Substitutions in a nanobody against a Pseudanabaena nucleic acid-binding protein

The target was a nucleic acid-binding protein from Pseudanabaena: MSLWILDTNHIRYLQNSHPNILKRLVVANPKDVAITDITAEEQIRGWLKFMDVKSERCVWAYKGFRDTLAYLGTINILNFDENAYQIYLDLKKQLTNRVGTKDLQIAAIALSVGGIVVTSNYKDFGQVPNLPIEDWTL

The starting nanobody, numbered sequentially rather than by an antibody scheme: QVQLVETGGGLVQPGGSLRLSCTASGFSLDRFSNTWYRQAPGKQRELVAVILPDGGRKNYTDSVRGRFTISRDNTKNMVYLQMNSLKPEDTAVYYCNVGFSLSWGQGTQVTVSS

The two are predicted to dock like this:
Amino acid sequence: MSLWILDTNHIRYLQNSHPNILKRLVVANPKDVAITDITAEEQIRGWLKFMDVKSERCVWAYKGFRDTLAYLGTINILNFDENAYQIYLDLKKQLTNRVGTKDLQIAAIALSVGGIVVTSNYKDFGQVPNLPIEDWTL
Amino acid sequence: QVQLVETGGGLVQPGGSLRLSCTASGFSLDRFSNTWYRQAPGKQRELVAVILPDGGRKNYTDSVRGRFTISRDNTKNMVYLQMNSLKPEDTAVYYCNVGFSLSWGQGTQVTVSS
Repeated sequence: MSLWILDTNHIRYLQNSHPNILKRLVVANPKDVAITDITAEEQIRGWLKFMDVKSERCVWAYKGFRDTLAYLGTINILNFDENAYQIYLDLKKQLTNRVGTKDLQIAAIALSVGGIVVTSNYKDFGQVPNLPIEDWTL
Repeated sequence: QVQLVETGGGLVQPGGSLRLSCTASGFSLDRFSNTWYRQAPGKQRELVAVILPDGGRKNYTDSVRGRFTISRDNTKNMVYLQMNSLKPEDTAVYYCNVGFSLSWGQGTQVTVSS
């Protein structure tokens, strides 16, 4: 039984209807697919910049924000908890500044639960020891 | 809270047709992929059809391709499954879902029997 953890870029590709990601997602059991707190935060942050009452798109932005909150409440979101934090600290020592903070947090969450990171960023995630990786864009 | 309600199931003879409907409260269906799944007694839930956001690209499992059609009415926030040329093996409870959500409705029973 595998747990697939989509990175932020794969969520962006999915939102743009990437055909290979959709083929994989359509046949996956929803309980075996997750994102992290890191990706959830980025989804929410993406709406905050448009939520300005002076914008002609203001109503659209608030509706998008509410739709995103509702959707996030229905999916498996993995927590950046104490176990993940300790793994993150170990990874940061080993890799120093070679992998960005958010990617290290995602990797640490994945290692803490024995999950597979689904990403096209092999350059960064491939540096993380013992991390299973798949690329659903292929 | 997101709620999904499936309707339109029933008893039909082989070769017949049914149209299933899915409504959602709490968010707009057109922002996410919408799927139909089915579960026959003693079987795992399986994918039937998907309709993608924007542009409405559709995909189907092989056993229903050419017989079933998924569609969406954004003004009513509804997703449909038109099922034609129904076979006994299509007998199942049908569920709609949003993306890879863990939230499920009660489903609607489809029974194909002579």

Every structure and change in binding described here was computed, not measured.

1. S101N, on this prediction, made binding weaker than in the starting nanobody, which served as the first reference. In the binder's CDR3, S101 had rested against target T74 and hydrogen-bonded to both its side chain and its backbone. With asparagine there, the nanobody could not be placed reliably on the target, leaving no new contacts to inspect. The longer amide may have fitted poorly where a small hydroxyl had sat. The reference kept its serine.

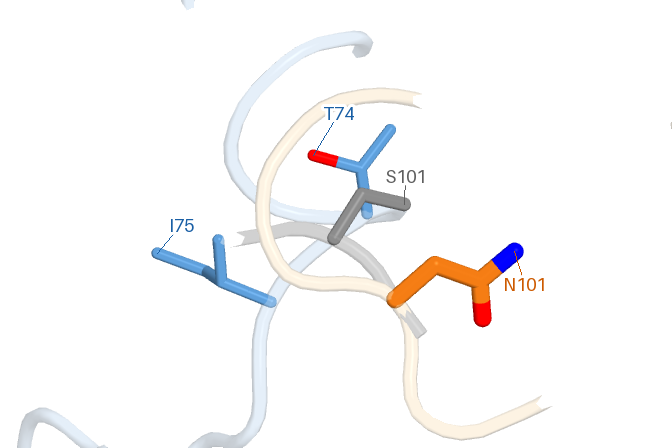
S101N beside target T74 and I75, with the old side chain in gray, the new one in orange and target residues in blue. These views use one predicted model apiece and draw its polar contacts as dashes; the description keeps to bonds found in a majority of the models.

2. F27Y/V50A/S101D came out of the calculation as probably a worse binder. In the reference, F27 of CDR1 lay against target D67 and A70, V50 of CDR2 only grazed target V26, and S101 bonded to target T74. The variant gave no dependable bound structure. A carboxylate at position 101 was a plausible cause, given the result with asparagine, but its effect could not be separated from the added hydroxyl at 27 or the shortened side chain at 50. None of the three was kept.

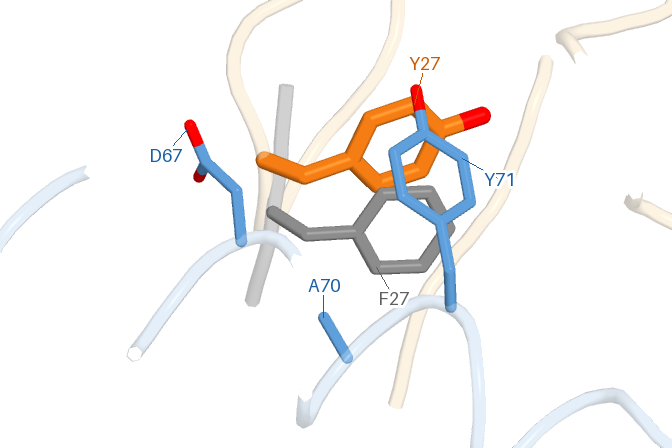
F27Y with target D67, A70 and Y71.

3. Carrying S28T, the binder was about unchanged in predicted binding relative to the reference. S28 in CDR1 had hydrogen-bonded to target K63 and D67, with a further bond from its backbone to D67. Threonine retained a hydroxyl but kept only the bond to K63. The bonds to D67 therefore seemed to contribute little, as often happens where water can replace a polar partner. Serine stayed.

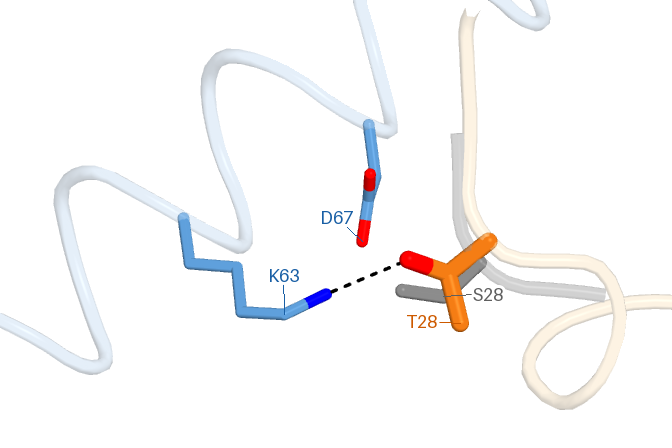
S28T with target K63 and D67.

4. What S33I did, basically, was boost predicted binding by a large margin. Serine at this CDR1 position had made no persistent contact, whereas isoleucine reached target L25. Elsewhere, binder F27 picked up target Y71, framework Y37 met target P30, and binder P53 met target Q15, although F100 in CDR3 let go of target I11 and I75. The gain probably came from setting a branched hydrocarbon against a nonpolar surface that serine had left uncovered, along with the adjustments around it. This design became the reference.

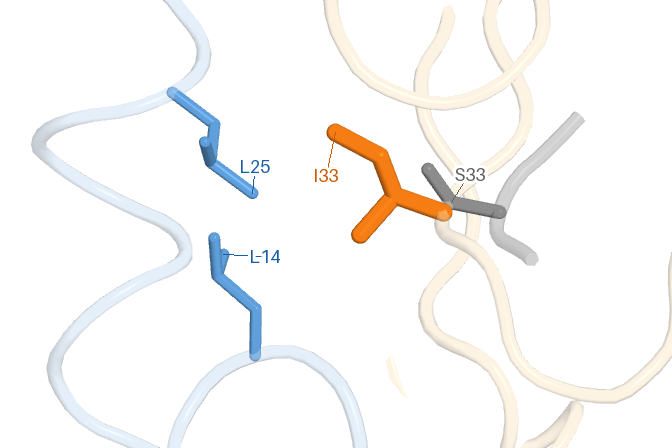
S33I with target L14 and L25.

5. The G26R/R57P/F100Y variant was predicted to bind the target far worse. Arginine at CDR1 position 26 merely brushed target D67. In CDR2, R57 had bonded to the backbone of target S17 and leaned on P19; proline, which cannot donate that bond, simply lay against target S17 and L22, and binder D54 also lost its hold on S17. Tyrosine at 100 kept target L25, P30 and V33 and added A28 and a hydrogen bond to the L25 backbone, while the backbone bond to target Y71 passed to binder G99. Either the disturbed CDR2 or a hydroxyl in nonpolar surroundings could have been costly. The reference did not change.

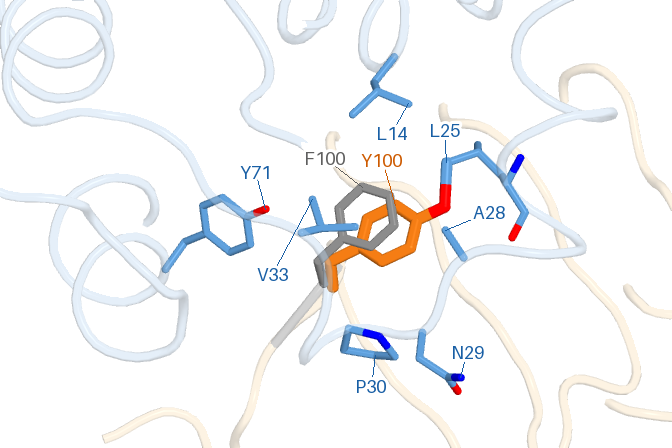
F100Y among target residues including L25, A28, P30, V33 and Y71.

6. For the binder carrying F27L/S28R/S103P, the modelled association was strongly disfavored relative to the reference. Leucine at 27 held on to target A70 and Y71 but lost D67. Arginine at 28 lay against D67, but replaced a hydrogen bond to target K63 with a positive charge close to that lysine. Proline at 103 in CDR3 touched target T74, as serine had. The whole nanobody shifted, and the contacts of binder I33, Y37 and P53 gained in design 4 disappeared. Charge repulsion may have contributed, though the smaller residue at 27 and a stiffer CDR3 were also candidates. All three were dropped.

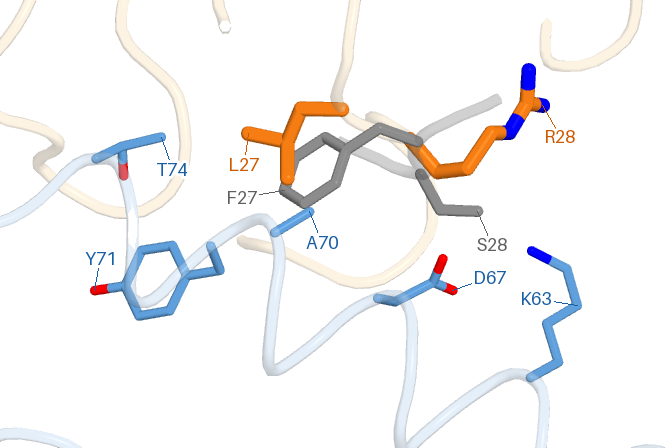
F27L and S28R with target K63, D67, A70, Y71 and T74.

7. G26Q made binding stronger, according to the prediction. Like the glycine before it, the glutamine only skimmed target K63 and D67, so its own contacts did not explain the result. The new contacts arose elsewhere, between binder I33 and target L14 and between binder F100 and target L6. Replacing a flexible glycine may have steadied CDR1 and helped those side chains settle. The reference now carried G26Q/S33I.

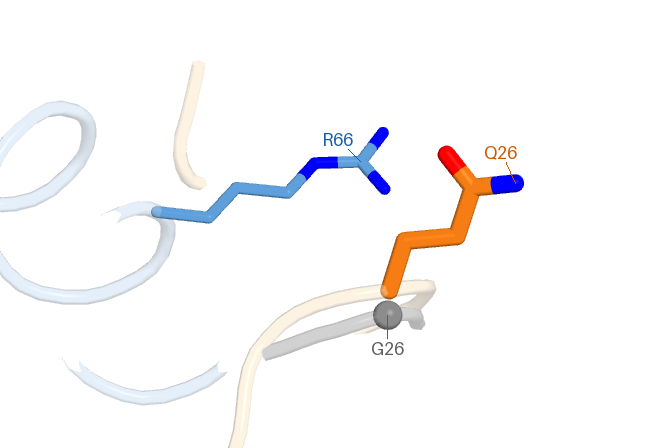
G26Q with target R66.

8. F100L was computed to give a probably worse binder. The phenyl ring had occupied a hydrophobic patch formed by target L6, L14, L25, P30 and V33. Leucine kept L25, V33 and the backbone bond to target Y71 and added I75, but no longer reached L6, L14 or P30. Binder I33, Y37 and R57 also lost contact with target L25, P30 and P19, respectively, although binder S28 regained a bond to target D67. In this setting, leucine apparently covered too little of the patch. The reference retained F100.

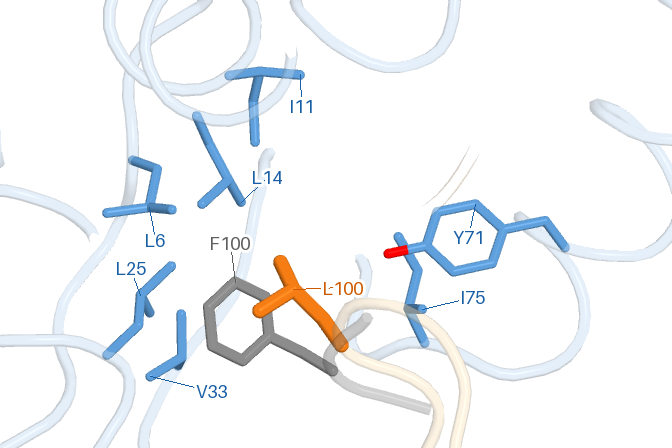
F100L with target L6, I11, L14, L25, V33, Y71 and I75.

9. With Q26G/L52M/F100L, the binder was severely impaired in predicted binding compared with the reference. Glycine at 26 made only glancing contacts, and methionine at 52 in CDR2 touched the same target residues as leucine had, S17 and L22. L100 again missed target L6, L14 and P30. Binder F27, I33 and N59 came away from target Y71, L25 and V26, respectively, and new hydrogen bonds from binder S28 and D54 evidently did not compensate. Undoing a helpful substitution while repeating a harmful one could account for the loss, leaving the effect of L52M unknown. The reference stood.

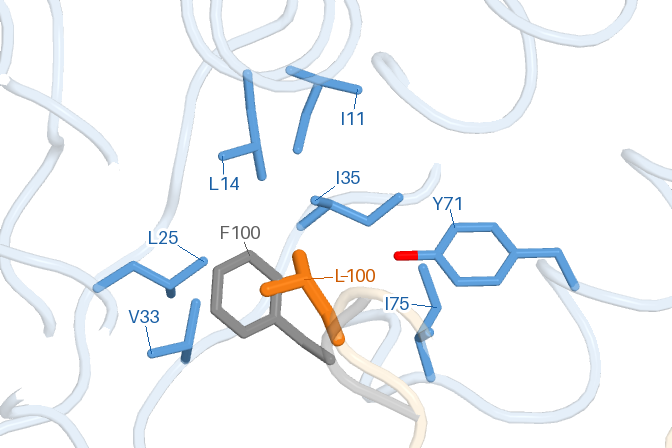
F100L among target residues including L14, L25, V33, Y71 and I75.

10. For S28L/L52K/S101D, association with the target was predicted to be much less favorable than for the reference. No trustworthy bound arrangement emerged, so only the old contacts offered clues. Leucine at 28 removed the hydroxyl that had bonded to target K63, lysine at 52 introduced a charge where leucine had lain against target S17 and L22, and aspartate replaced the serine that had bonded to target T74. S101D had also been present in design 2, which made it a suspect without isolating it. Nothing was carried forward.

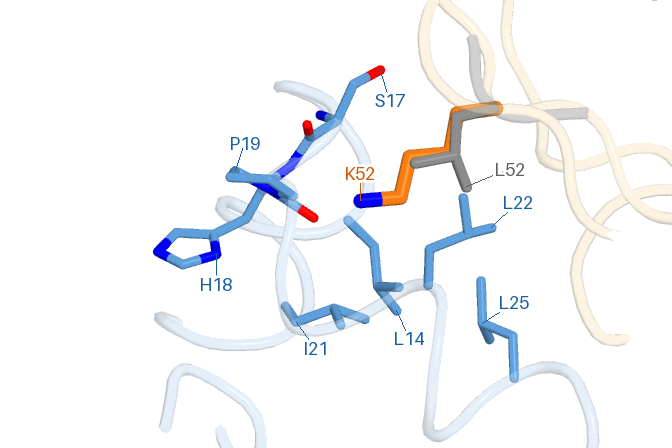
L52K, with the variant laid onto the earlier design's pose, near target residues including S17, P19 and L22.

11. D54K/G99L/F100L, in essence, boosted computed binding. In CDR3, G99 had scarcely touched target Y71; leucine there packed against target L14, L25 and V26 and made the backbone bond to Y71 previously supplied by residue 100. L100 kept only target L25 and V33. In CDR2, lysine at 54 gave up the aspartate's contacts with target S17 and found no stable partner. Binder S28 and R31 gained contacts with target D67, while I33, Y37 and R57 suffered the same losses as in design 8. Since F100L alone had been unfavorable, the likeliest reading was that L99 more than made up for the missing ring, but neither G99L nor D54K was tested alone. All three entered the reference.

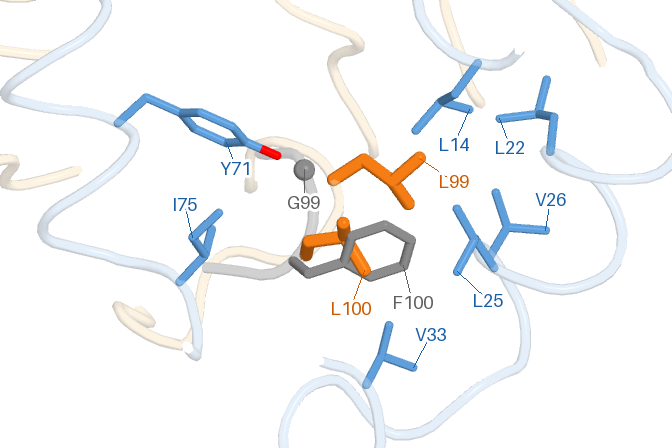
G99L and F100L with target L14, L22, L25, V26, V33, Y71 and I75.

12. The L99F variant was expected to bind the target worse than this new reference. Phenylalanine preserved the contacts with target L14 and L25 and the backbone bond to Y71, but lost V26. Binder Y37 also lost its hydrogen bond to the V26 backbone, binder I33 left target L22, and binder L102 left target N76. The larger, flat ring probably fitted the space less well and displaced its neighbors, so leucine was retained.

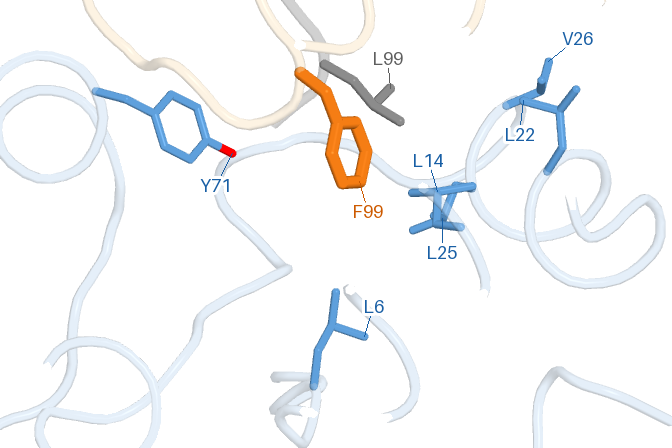
L99F with target L6, L14, L22, L25, V26 and Y71.

13. L99F/L100V/S101T, as modelled, made binding much weaker. F99 again lost target V26, and the shorter valine at 100 kept target V33 but traded L25 for I75. T101 bonded to both the side chain and the backbone of target T74. Binder V50, P53 and N59 gained contacts, while R31, I33 and Y37 each lost one. Two adjacent beta-branched residues next to a bulky ring may have strained CDR3, though the share of each was unresolved. The reference stayed as it was.

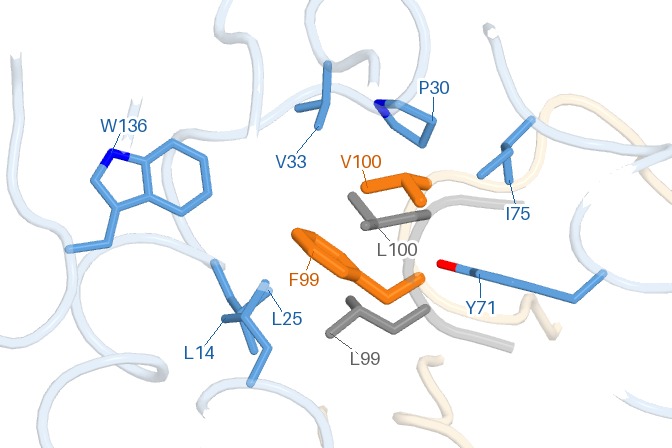
L99F and L100V among target residues including L14, L25, V33, Y71 and I75.

14. S101T alone was probably a worse binder, by the calculation. Threonine kept the hydrogen bond to target T74, but binder S103 lost its contact with that residue and binder L102 gained one with target I75. These modest changes did not fully explain the result. They suggested that even an extra methyl group nudged this stretch of CDR3, and that keeping the hydrogen bond was not sufficient. Serine remained.

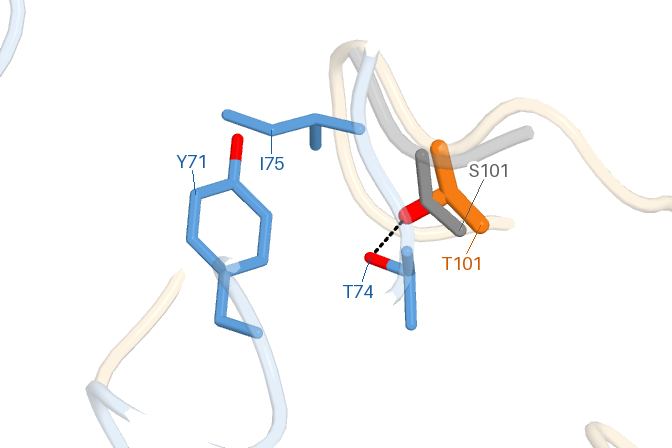
S101T with target Y71, T74 and I75.

15. Carrying S101N, this time on the current reference, the binder was impaired in predicted binding. Unlike design 1, it gave an interpretable complex, in which asparagine touched target T74 without hydrogen-bonding to it. Binder L102 came against target T74 and I75, and binder S103 again lost T74. Taken with the threonine result, this pointed to a site with little room for anything larger than serine. The substitution was not kept.

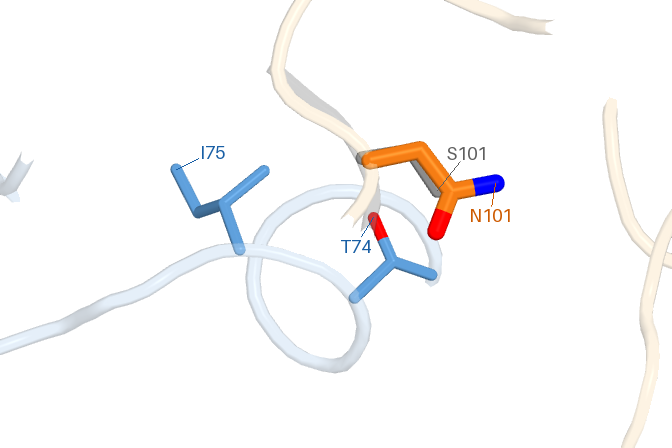
S101N with target T74 and I75.

16. For the binder carrying K54Y, predicted association with the target was roughly on par with the reference. Neither lysine nor tyrosine made a lasting contact from this CDR2 position, which probably explained why exchanging a charged side chain for an aromatic one mattered so little. The reference kept K54.

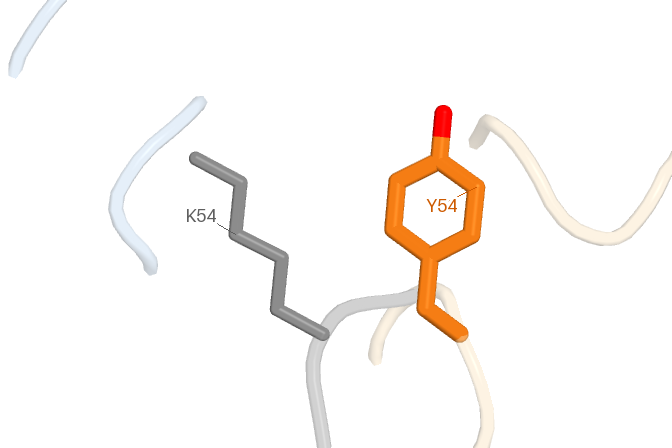
K54Y, with the old binder laid onto the new pose and no target residue close enough to be drawn.

The best design overall was design 11, which carried G26Q/S33I/D54K/G99L/F100L. It had a confidently modelled interface and was predicted to bind far better than the starting nanobody.

Its sequence: QVQLVETGGGLVQPGGSLRLSCTASQFSLDRFINTWYRQAPGKQRELVAVILPKGGRKNYTDSVRGRFTISRDNTKNMVYLQMNSLKPEDTAVYYCNVLLSLSWGQGTQVTVSS

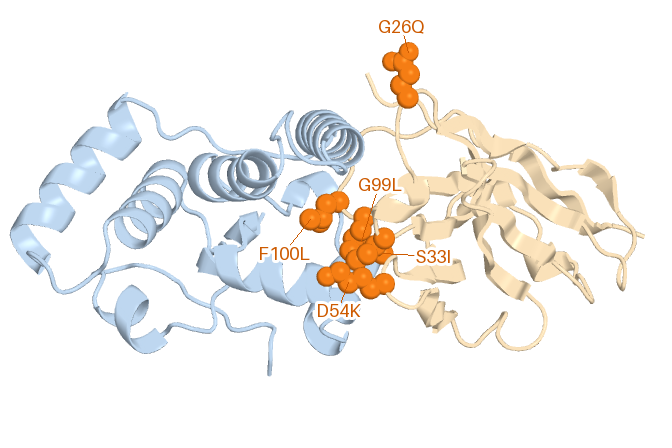
The whole final complex, with the target in pale blue, the binder in pale orange and the side chains that differ from the start as orange spheres.

Against this target, the predictions favored well-fitted hydrophobic side chains over the largely helical surface formed by target L14, L22, L25 and V26, together with nearby V33. On the binder, that meant isoleucine at 33, the clearest single gain, and leucine in preference to phenylalanine at 99. Position 100 had to be read with its neighbor: phenylalanine was preferred to leucine beside G99, while leucine served in the design carrying L99. Framework Y37 and L47 completed this side of the interface at target V26, and binder F27, F32 and V98 gathered around target Y71.

Among the polar contacts, the predictions favored serine at binder 101, hydrogen-bonded to target T74 alongside the backbone of binder L102. In CDR1, a small hydroxyl side chain at 28 suited target K63, and R31, which was never varied, formed a salt bridge with target D67. Glutamine was preferred to glycine at binder 26 despite making little contact, and position 54 accepted lysine or tyrosine about equally. The changes to avoid were enlarging S101 and putting a phenyl ring at 99. On weaker evidence, because they were seen only in combination, the predictions also argued against a positive charge beside target K63, a charge against target L22, tyrosine at binder 100, and proline at binder 57 or 103.